# Reading a nanobody's contacts with a DUF3067 protein

The surface in question belongs to a DUF3067 family protein from Trebouxiophyceae, and takes in a helical face, neighbouring strands and loops, and the C-terminal tail. The binder is a 112-residue nanobody.

Target sequence: MEKARLRLSRTFETPSISGQELRDLIVEKWGRSYDTRLHKRGQRMYLQIMWKFLEQRSFHLNENEYQAQLDAVAEYLTLWRVGPTVRAAIRSAPPRGPGYTGGGGARAVSIPLDVQVDGARSGEWDSF

Starting nanobody: EVQLVESGGGLVQAGGSLRLSCVASGIISFMPGMAWYRQPPGNERDWVATIRAVSTSYADSVKGRFTVSRDNAKNTLYLQMNSLEPEDTATYYCWDINNRIWGQGTLVTVSS

A model of the two together, with the target as the first chain:
Amino acid sequence: MEKARLRLSRTFETPSISGQELRDLIVEKWGRSYDTRLHKRGQRMYLQIMWKFLEQRSFHLNENEYQAQLDAVAEYLTLWRVGPTVRAAIRSAPPRGPGYTGGGGARAVSIPLDVQVDGARSGEWDSF
Amino acid sequence: EVQLVESGGGLVQAGGSLRLSCVASGIISFMPGMAWYRQPPGNERDWVATIRAVSTSYADSVKGRFTVSRDNAKNTLYLQMNSLEPEDTATYYCWDINNRIWGQGTLVTVSS
């Protein structure tokens, strides 16, 4: 009885996230197709929303390269089941996005991911 | 800090095969996605193939002939190129999606 009703009403947050959805979240929140990267610091992984963006004339990637990067990032976010974490973090972030700081520096928006990376075991990551 | 070095290019007859390698070295080890691009003489750089966590993808012009793979223990990306055609002549580059770096390129020349 209860399972039949839930079958008709699928409202669960999907753990997967596509490169296109990631782009859409960023653009909806901050208005630009900001560059992204996965950054490992110690044993922690971060999704960083970087201060350079596709619409900027000096951006170093063309459209296809930018999409390829987002797809690769999103595939790891999906593998790690952190789609909901990323959605929540972007939606709750301050309206001030990535940007240049005074004095010539720059600031990314960094989203910590609850993932541990083992370069010697599963995941087949390179190590230093 | 991360460096990419391609190798394995050369002159080959049409119908032949080559295997390209791209070795990554340096301090940063995380490479969520790697890609091969090629630049034919006098033309723009074209996407060839991408390898990610669990998927691979290919340009239509190389599907069935090229295979991308990687050996994470050796920090090495591979491109196996079979059934080569003169149109495959280009400088081939590997690209690290996350660190946004290119290799120096390796020239492949396919003669008829």

Every structure and effect here comes from computational prediction, not measurement. Residues are numbered sequentially along each chain, without an antibody scheme. Each mutant is compared with the reference, the best design so far. At first that is the starting nanobody, which the prediction cannot place reliably on the target.

## 1. I27M

How should I27M rank against the reference in predicted binding? Level with it. This CDR1 edit trades a branched hydrophobic side chain for a flexible one. Neither version settles on the target, and I27 stays.

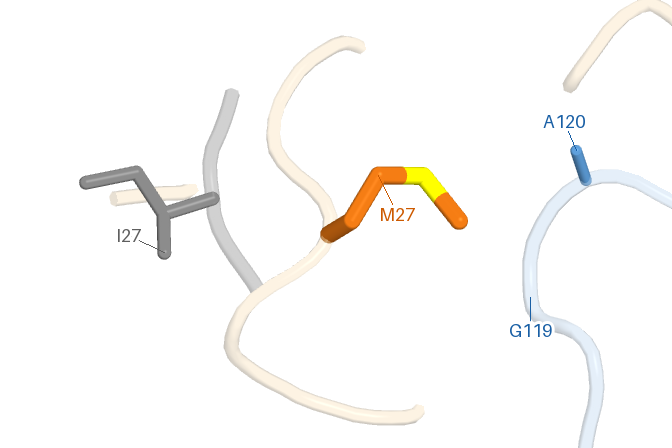
I27M near target G119 and A120, with the old binder laid onto the new pose (old side chain gray, new orange, target residues blue). The close-ups each come from a single predicted structure, whose polar contacts are dashed; some don't hold up in repeat predictions, and the text doesn't count them.

## 2. P32V/A53S

Is P32V/A53S predicted to bind more strongly? No, it appears to bind more weakly. The pair frees the CDR1 backbone from a proline ring and adds a hydroxyl to CDR2. With no reliable placement, contacts cannot explain the decline. Both edits are dropped.

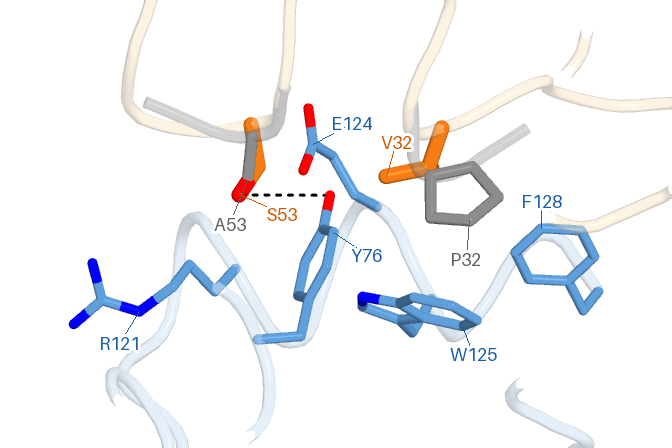
P32V/A53S, old binder laid onto the new pose, with target Y76, W125 and F128.

## 3. P32R/G33K

Which way does P32R/G33K shift predicted affinity? Downward. Long, positive side chains replace compact CDR1 residues, but the binding mode remains uncertain, so we cannot say whether charge or bulk is responsible. The reference stands.

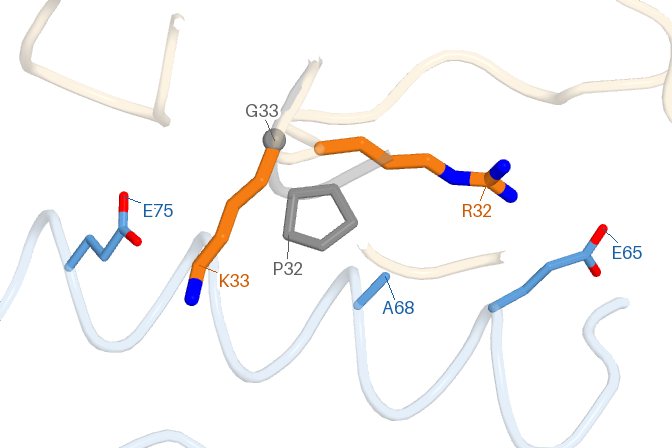
P32R/G33K, old binder laid onto the new pose, with target E65, A68 and E75.

## 4. I28F/A53L

Is I28F/A53L bad news for predicted binding? Neither good nor bad. Extra hydrophobic bulk in CDR1 and CDR2 still yields no dependable placement, and neither edit is kept.

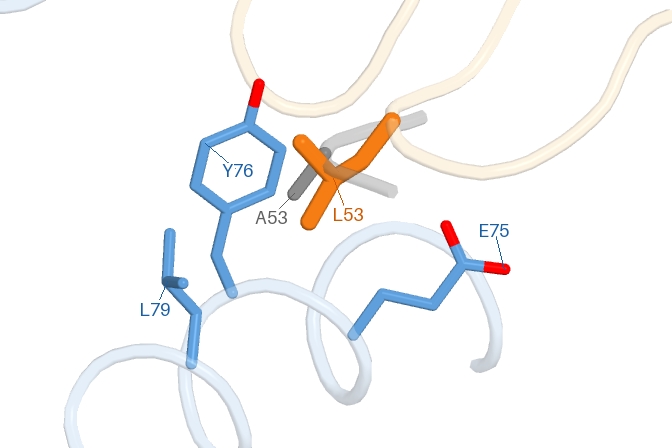
A53L beside target E75, Y76 and L79.

## 5. S29D

Where should S29D rank in modelled binding? Above the reference. The nanobody now takes a definite position, with D29 in CDR1 forming a salt bridge to target R37 and a hydrogen bond to target H39. A carboxylate suits these basic and polar neighbours, and plausibly anchors the loop. This mutant becomes the reference.

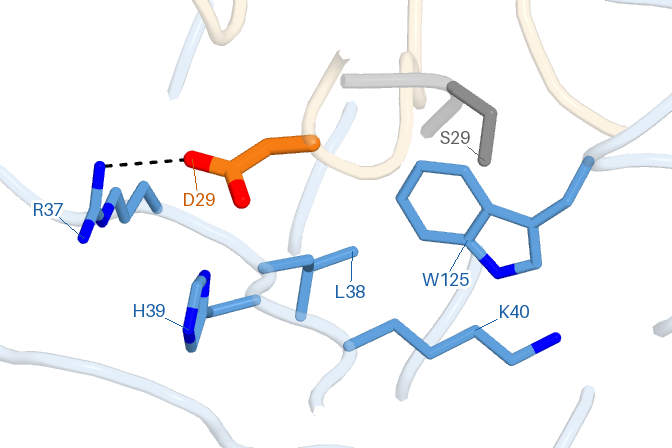
S29D, old binder laid onto the new pose, with target R37, H39 and K40.

## 6. A53S

Should we expect A53S to bind more strongly? No, more weakly. In CDR2, A53 rests against target E75 and Y76, and its backbone hydrogen-bonds to E75. With serine, the placement becomes uncertain. The hydroxyl may fit poorly in this arrangement of the loops, and A53 stays.

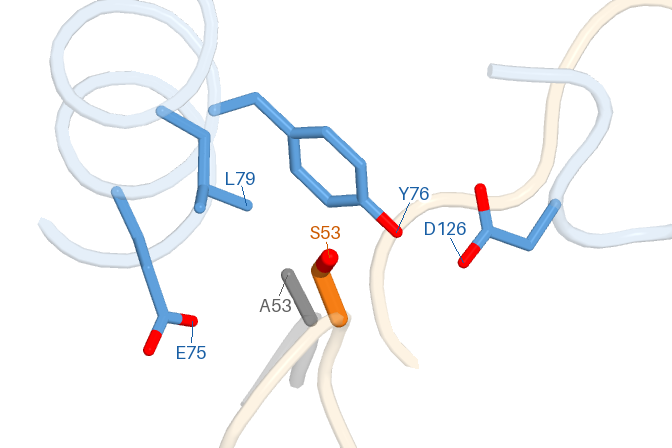
A53S beside target E75, Y76 and L79.

## 7. M34W

In which direction does M34W move affinity? Neither; predicted affinity is about unchanged. M34 in CDR1 only grazes target F128, and tryptophan finds no lasting partner. Binder M31 and R70 lose contact with F128, and binder W95 with target L61, at no evident net cost. We keep M34.

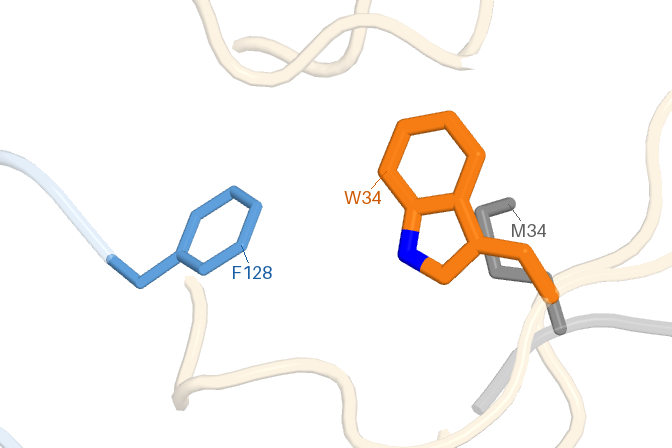
M34W with target F128.

## 8. M31F

Does M31F spell trouble for binding? Yes, the prediction is weaker. M31 in CDR1 lies against target F128, whereas the phenylalanine mutant cannot be placed reliably. A rigid ring may fail to fit where methionine can bend. The edit is dropped.

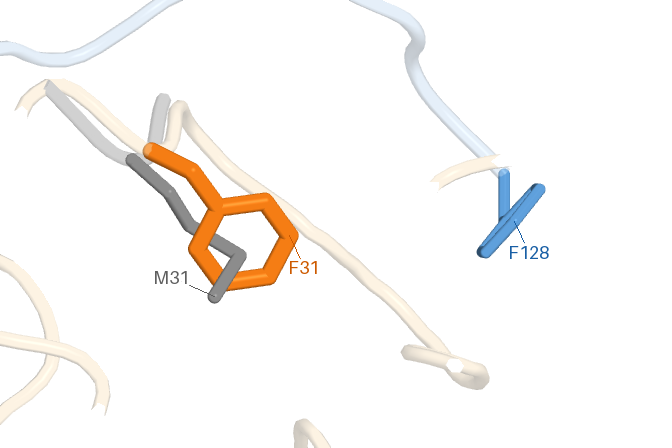
M31F with target F128.

## 9. F30Y

How does F30Y rank in computed binding? Below the reference. F30 in CDR1 nestles among target L38, M45, Y76, W80, W125 and F128. Tyrosine adds only a hydroxyl, yet the defined binding mode disappears. This hydrophobic pocket probably lacks room or a partner for a buried polar group, so F30 stays.

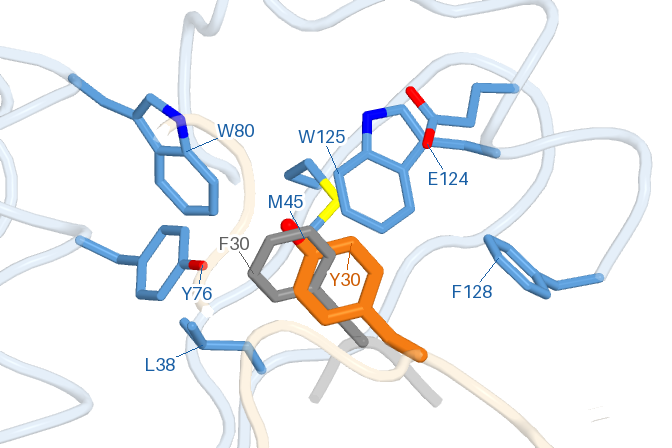
F30Y among target L38, M45, Y76, W80, W125 and F128.

## 10. P32V/A53S

With D29 present, is P32V/A53S predicted to bind more strongly? Yes, it appears so. V32 keeps proline's contacts with target L38, A72 and Y76, though not V73. S53 lies against target Y76 and F128, giving up alanine's hold on E75. Binder M34, Y37 and N98 gain contacts with target W125, E65 and L38 respectively, while binder V54 and R100 lose hydrogen bonds to target E75 and H60.

This pair lowered predicted binding before D29 arrived, and A53S alone lowered it afterwards, so context matters. Valine may let the loops resettle, but it is never tried alone. Both edits enter the reference.

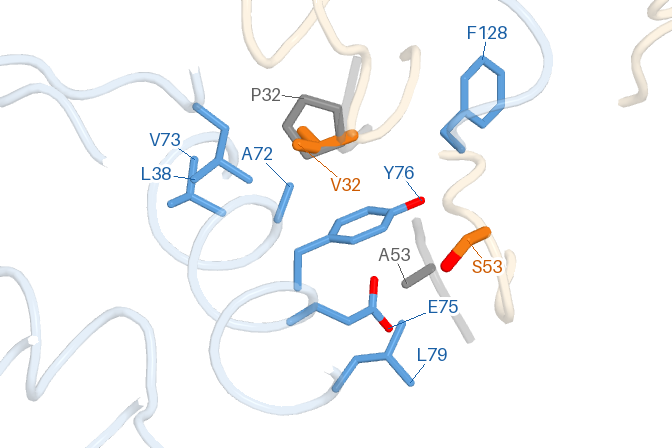
P32V/A53S with target L38, A72, E75, Y76 and F128.

## 11. D29V/S53A

Which way does D29V/S53A push predicted affinity? Sharply downward. D29 offers a salt bridge to target R37 and hydrogen bonds to H39 and the K40 backbone, none of which a valine side chain can make. S53 touches target Y76 and F128. The mutant has no reliable placement; the lost carboxylate is a likely cause, but the edits are not separated. Neither is kept.

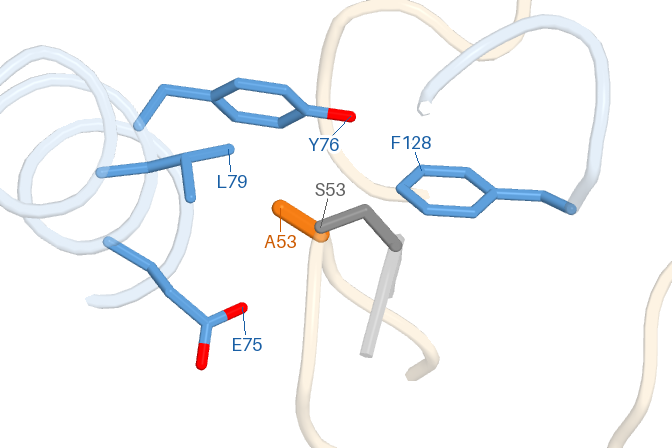
S53A beside target E75, Y76, L79 and F128.

## 12. R100P

Is R100P bad news? Yes, predicted binding falls steeply. R100 in CDR3 forms a salt bridge with target D35 and touches H60, Q69 and the like-charged R37. Proline removes that reach and charge and constrains the backbone, any of which could explain why the placement is lost. R100 stays.

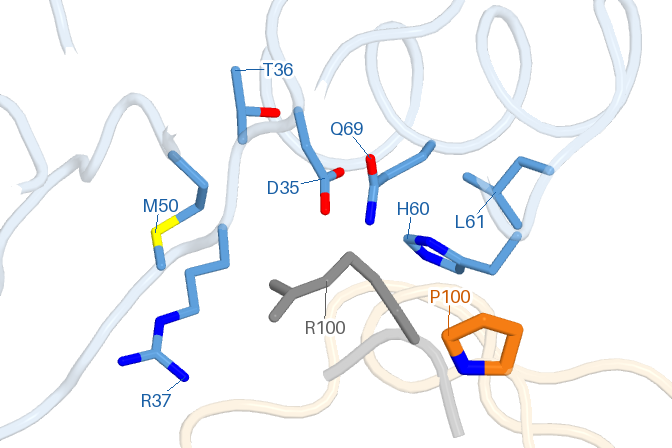
R100P with target D35, R37, H60 and Q69.

## 13. R100Y

Where does R100Y rank in predicted binding? Below the reference. Tyrosine preserves a defined complex, hydrogen-bonding to target D35 and Q69 and touching H60. Binder R52 also gains a salt bridge to target D71, and the V54 backbone a hydrogen bond to target E75. These apparently do not replace arginine's charge pairing with D35, so we retain R100.

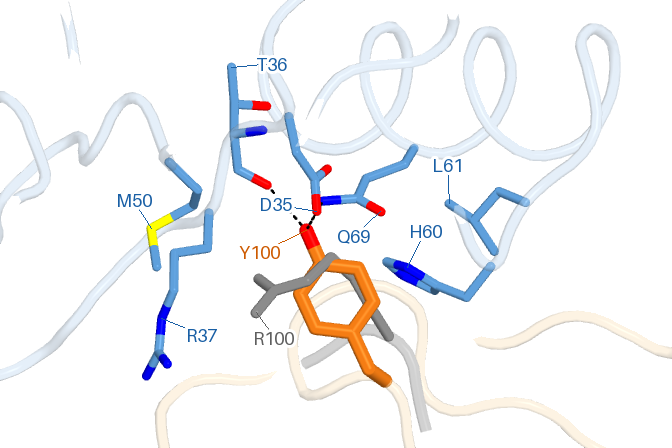
R100Y with target D35, R37, H60 and Q69.

## 14. W95Y/N98E

Is W95Y/N98E expected to bind more strongly? No, far more weakly. In CDR3, W95 covers target L61, E65 and Q69, while N98 touches target R37 and hydrogen-bonds to the L38 backbone. The mutant has no dependable position. Tyrosine is smaller than tryptophan, and glutamate lacks asparagine's side-chain hydrogen-bond donor; either could matter. Both are dropped.

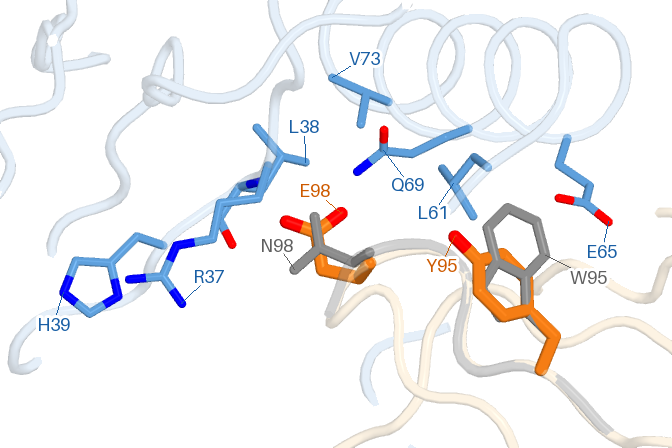
W95Y/N98E laid onto the earlier design's pose, with target R37, L38, L61, E65 and Q69.

## 15. I51G

In which direction does I51G shift predicted affinity? Downward. I51 in CDR2 merely brushes target F128, and glycine brushes F128 and W125. The effects spread: binder T56 and V68 replace M31 and M34 against F128, binder R52 pairs with target D71, and binder R100 leaves target Q69. Isoleucine may chiefly support the nanobody's own structure. It stays.

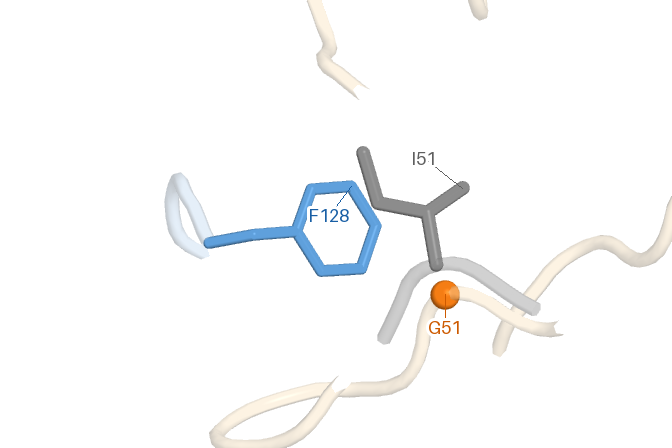
I51G with target F128.

## 16. N98Q

Is N98Q bad news for binding? No, it is very good news: predicted affinity rises greatly. Q98 in CDR3 keeps asparagine's contacts with target R37 and L38, including the hydrogen bond to the L38 backbone. It adds a side-chain hydrogen bond to target Q69, and its own backbone bonds to R37 and Q69. The extra methylene plausibly lets the amide bridge strand and helix.

Elsewhere, the backbones of binder V54 and S55 bond to target E75, and binder I97 meets target A68. Binder D29 loses its hydrogen bonds to target H39 and K40, and binder Y37 leaves target E65. This mutant becomes the reference.

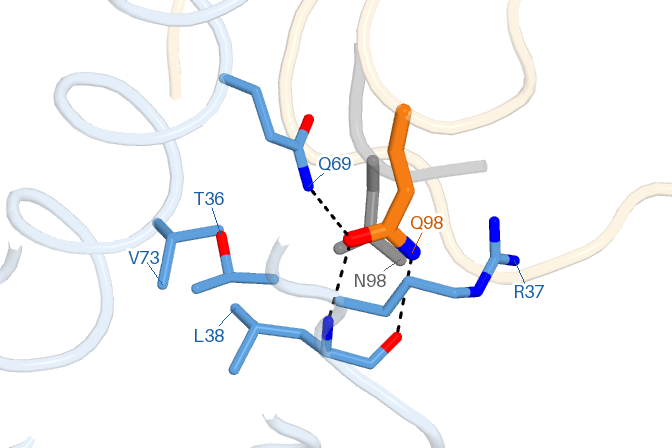
N98Q with target T36, R37, L38, Q69 and V73.

## What this target wants

The best design is S29D/P32V/A53S/N98Q, with a confidently modelled interface and far stronger predicted binding than the start.

Final nanobody: EVQLVESGGGLVQAGGSLRLSCVASGIIDFMVGMAWYRQPPGNERDWVATIRSVSTSYADSVKGRFTVSRDNAKNTLYLQMNSLEPEDTATYYCWDIQNRIWGQGTLVTVSS

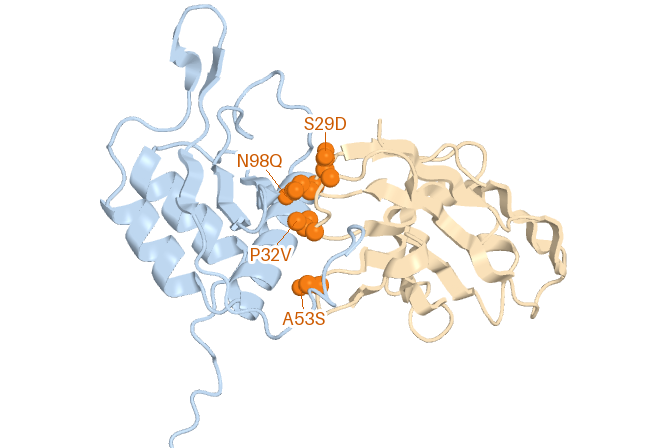
The final complex, target pale blue and binder pale orange, with side chains that differ from the start as orange spheres.

In CDR1, the predictions favor hydrophobic side chains that fit closely: F30 against target L38, M45, Y76 and W80, V32 beside it, and M31 on target W125. They also favor aspartate at binder position 29, which first defines the binding mode, although it is not among the final design's main contacts.

CDR2 gathers around target E75, with a salt bridge from R52 and hydrogen bonds from S53, V54 and S55. Serine at 53 is favored only alongside D29 and V32. In CDR3, the predictions favor a long, neutral amide at 98 between target L38 and Q69, and arginine at 100 facing target D35, with W95 resting on target L61.

In the binder, they argue against a hydroxyl on the ring at 30, phenylalanine at 31, glycine at 51, proline or tyrosine at 100, and the pairs D29V/S53A and W95Y/N98E.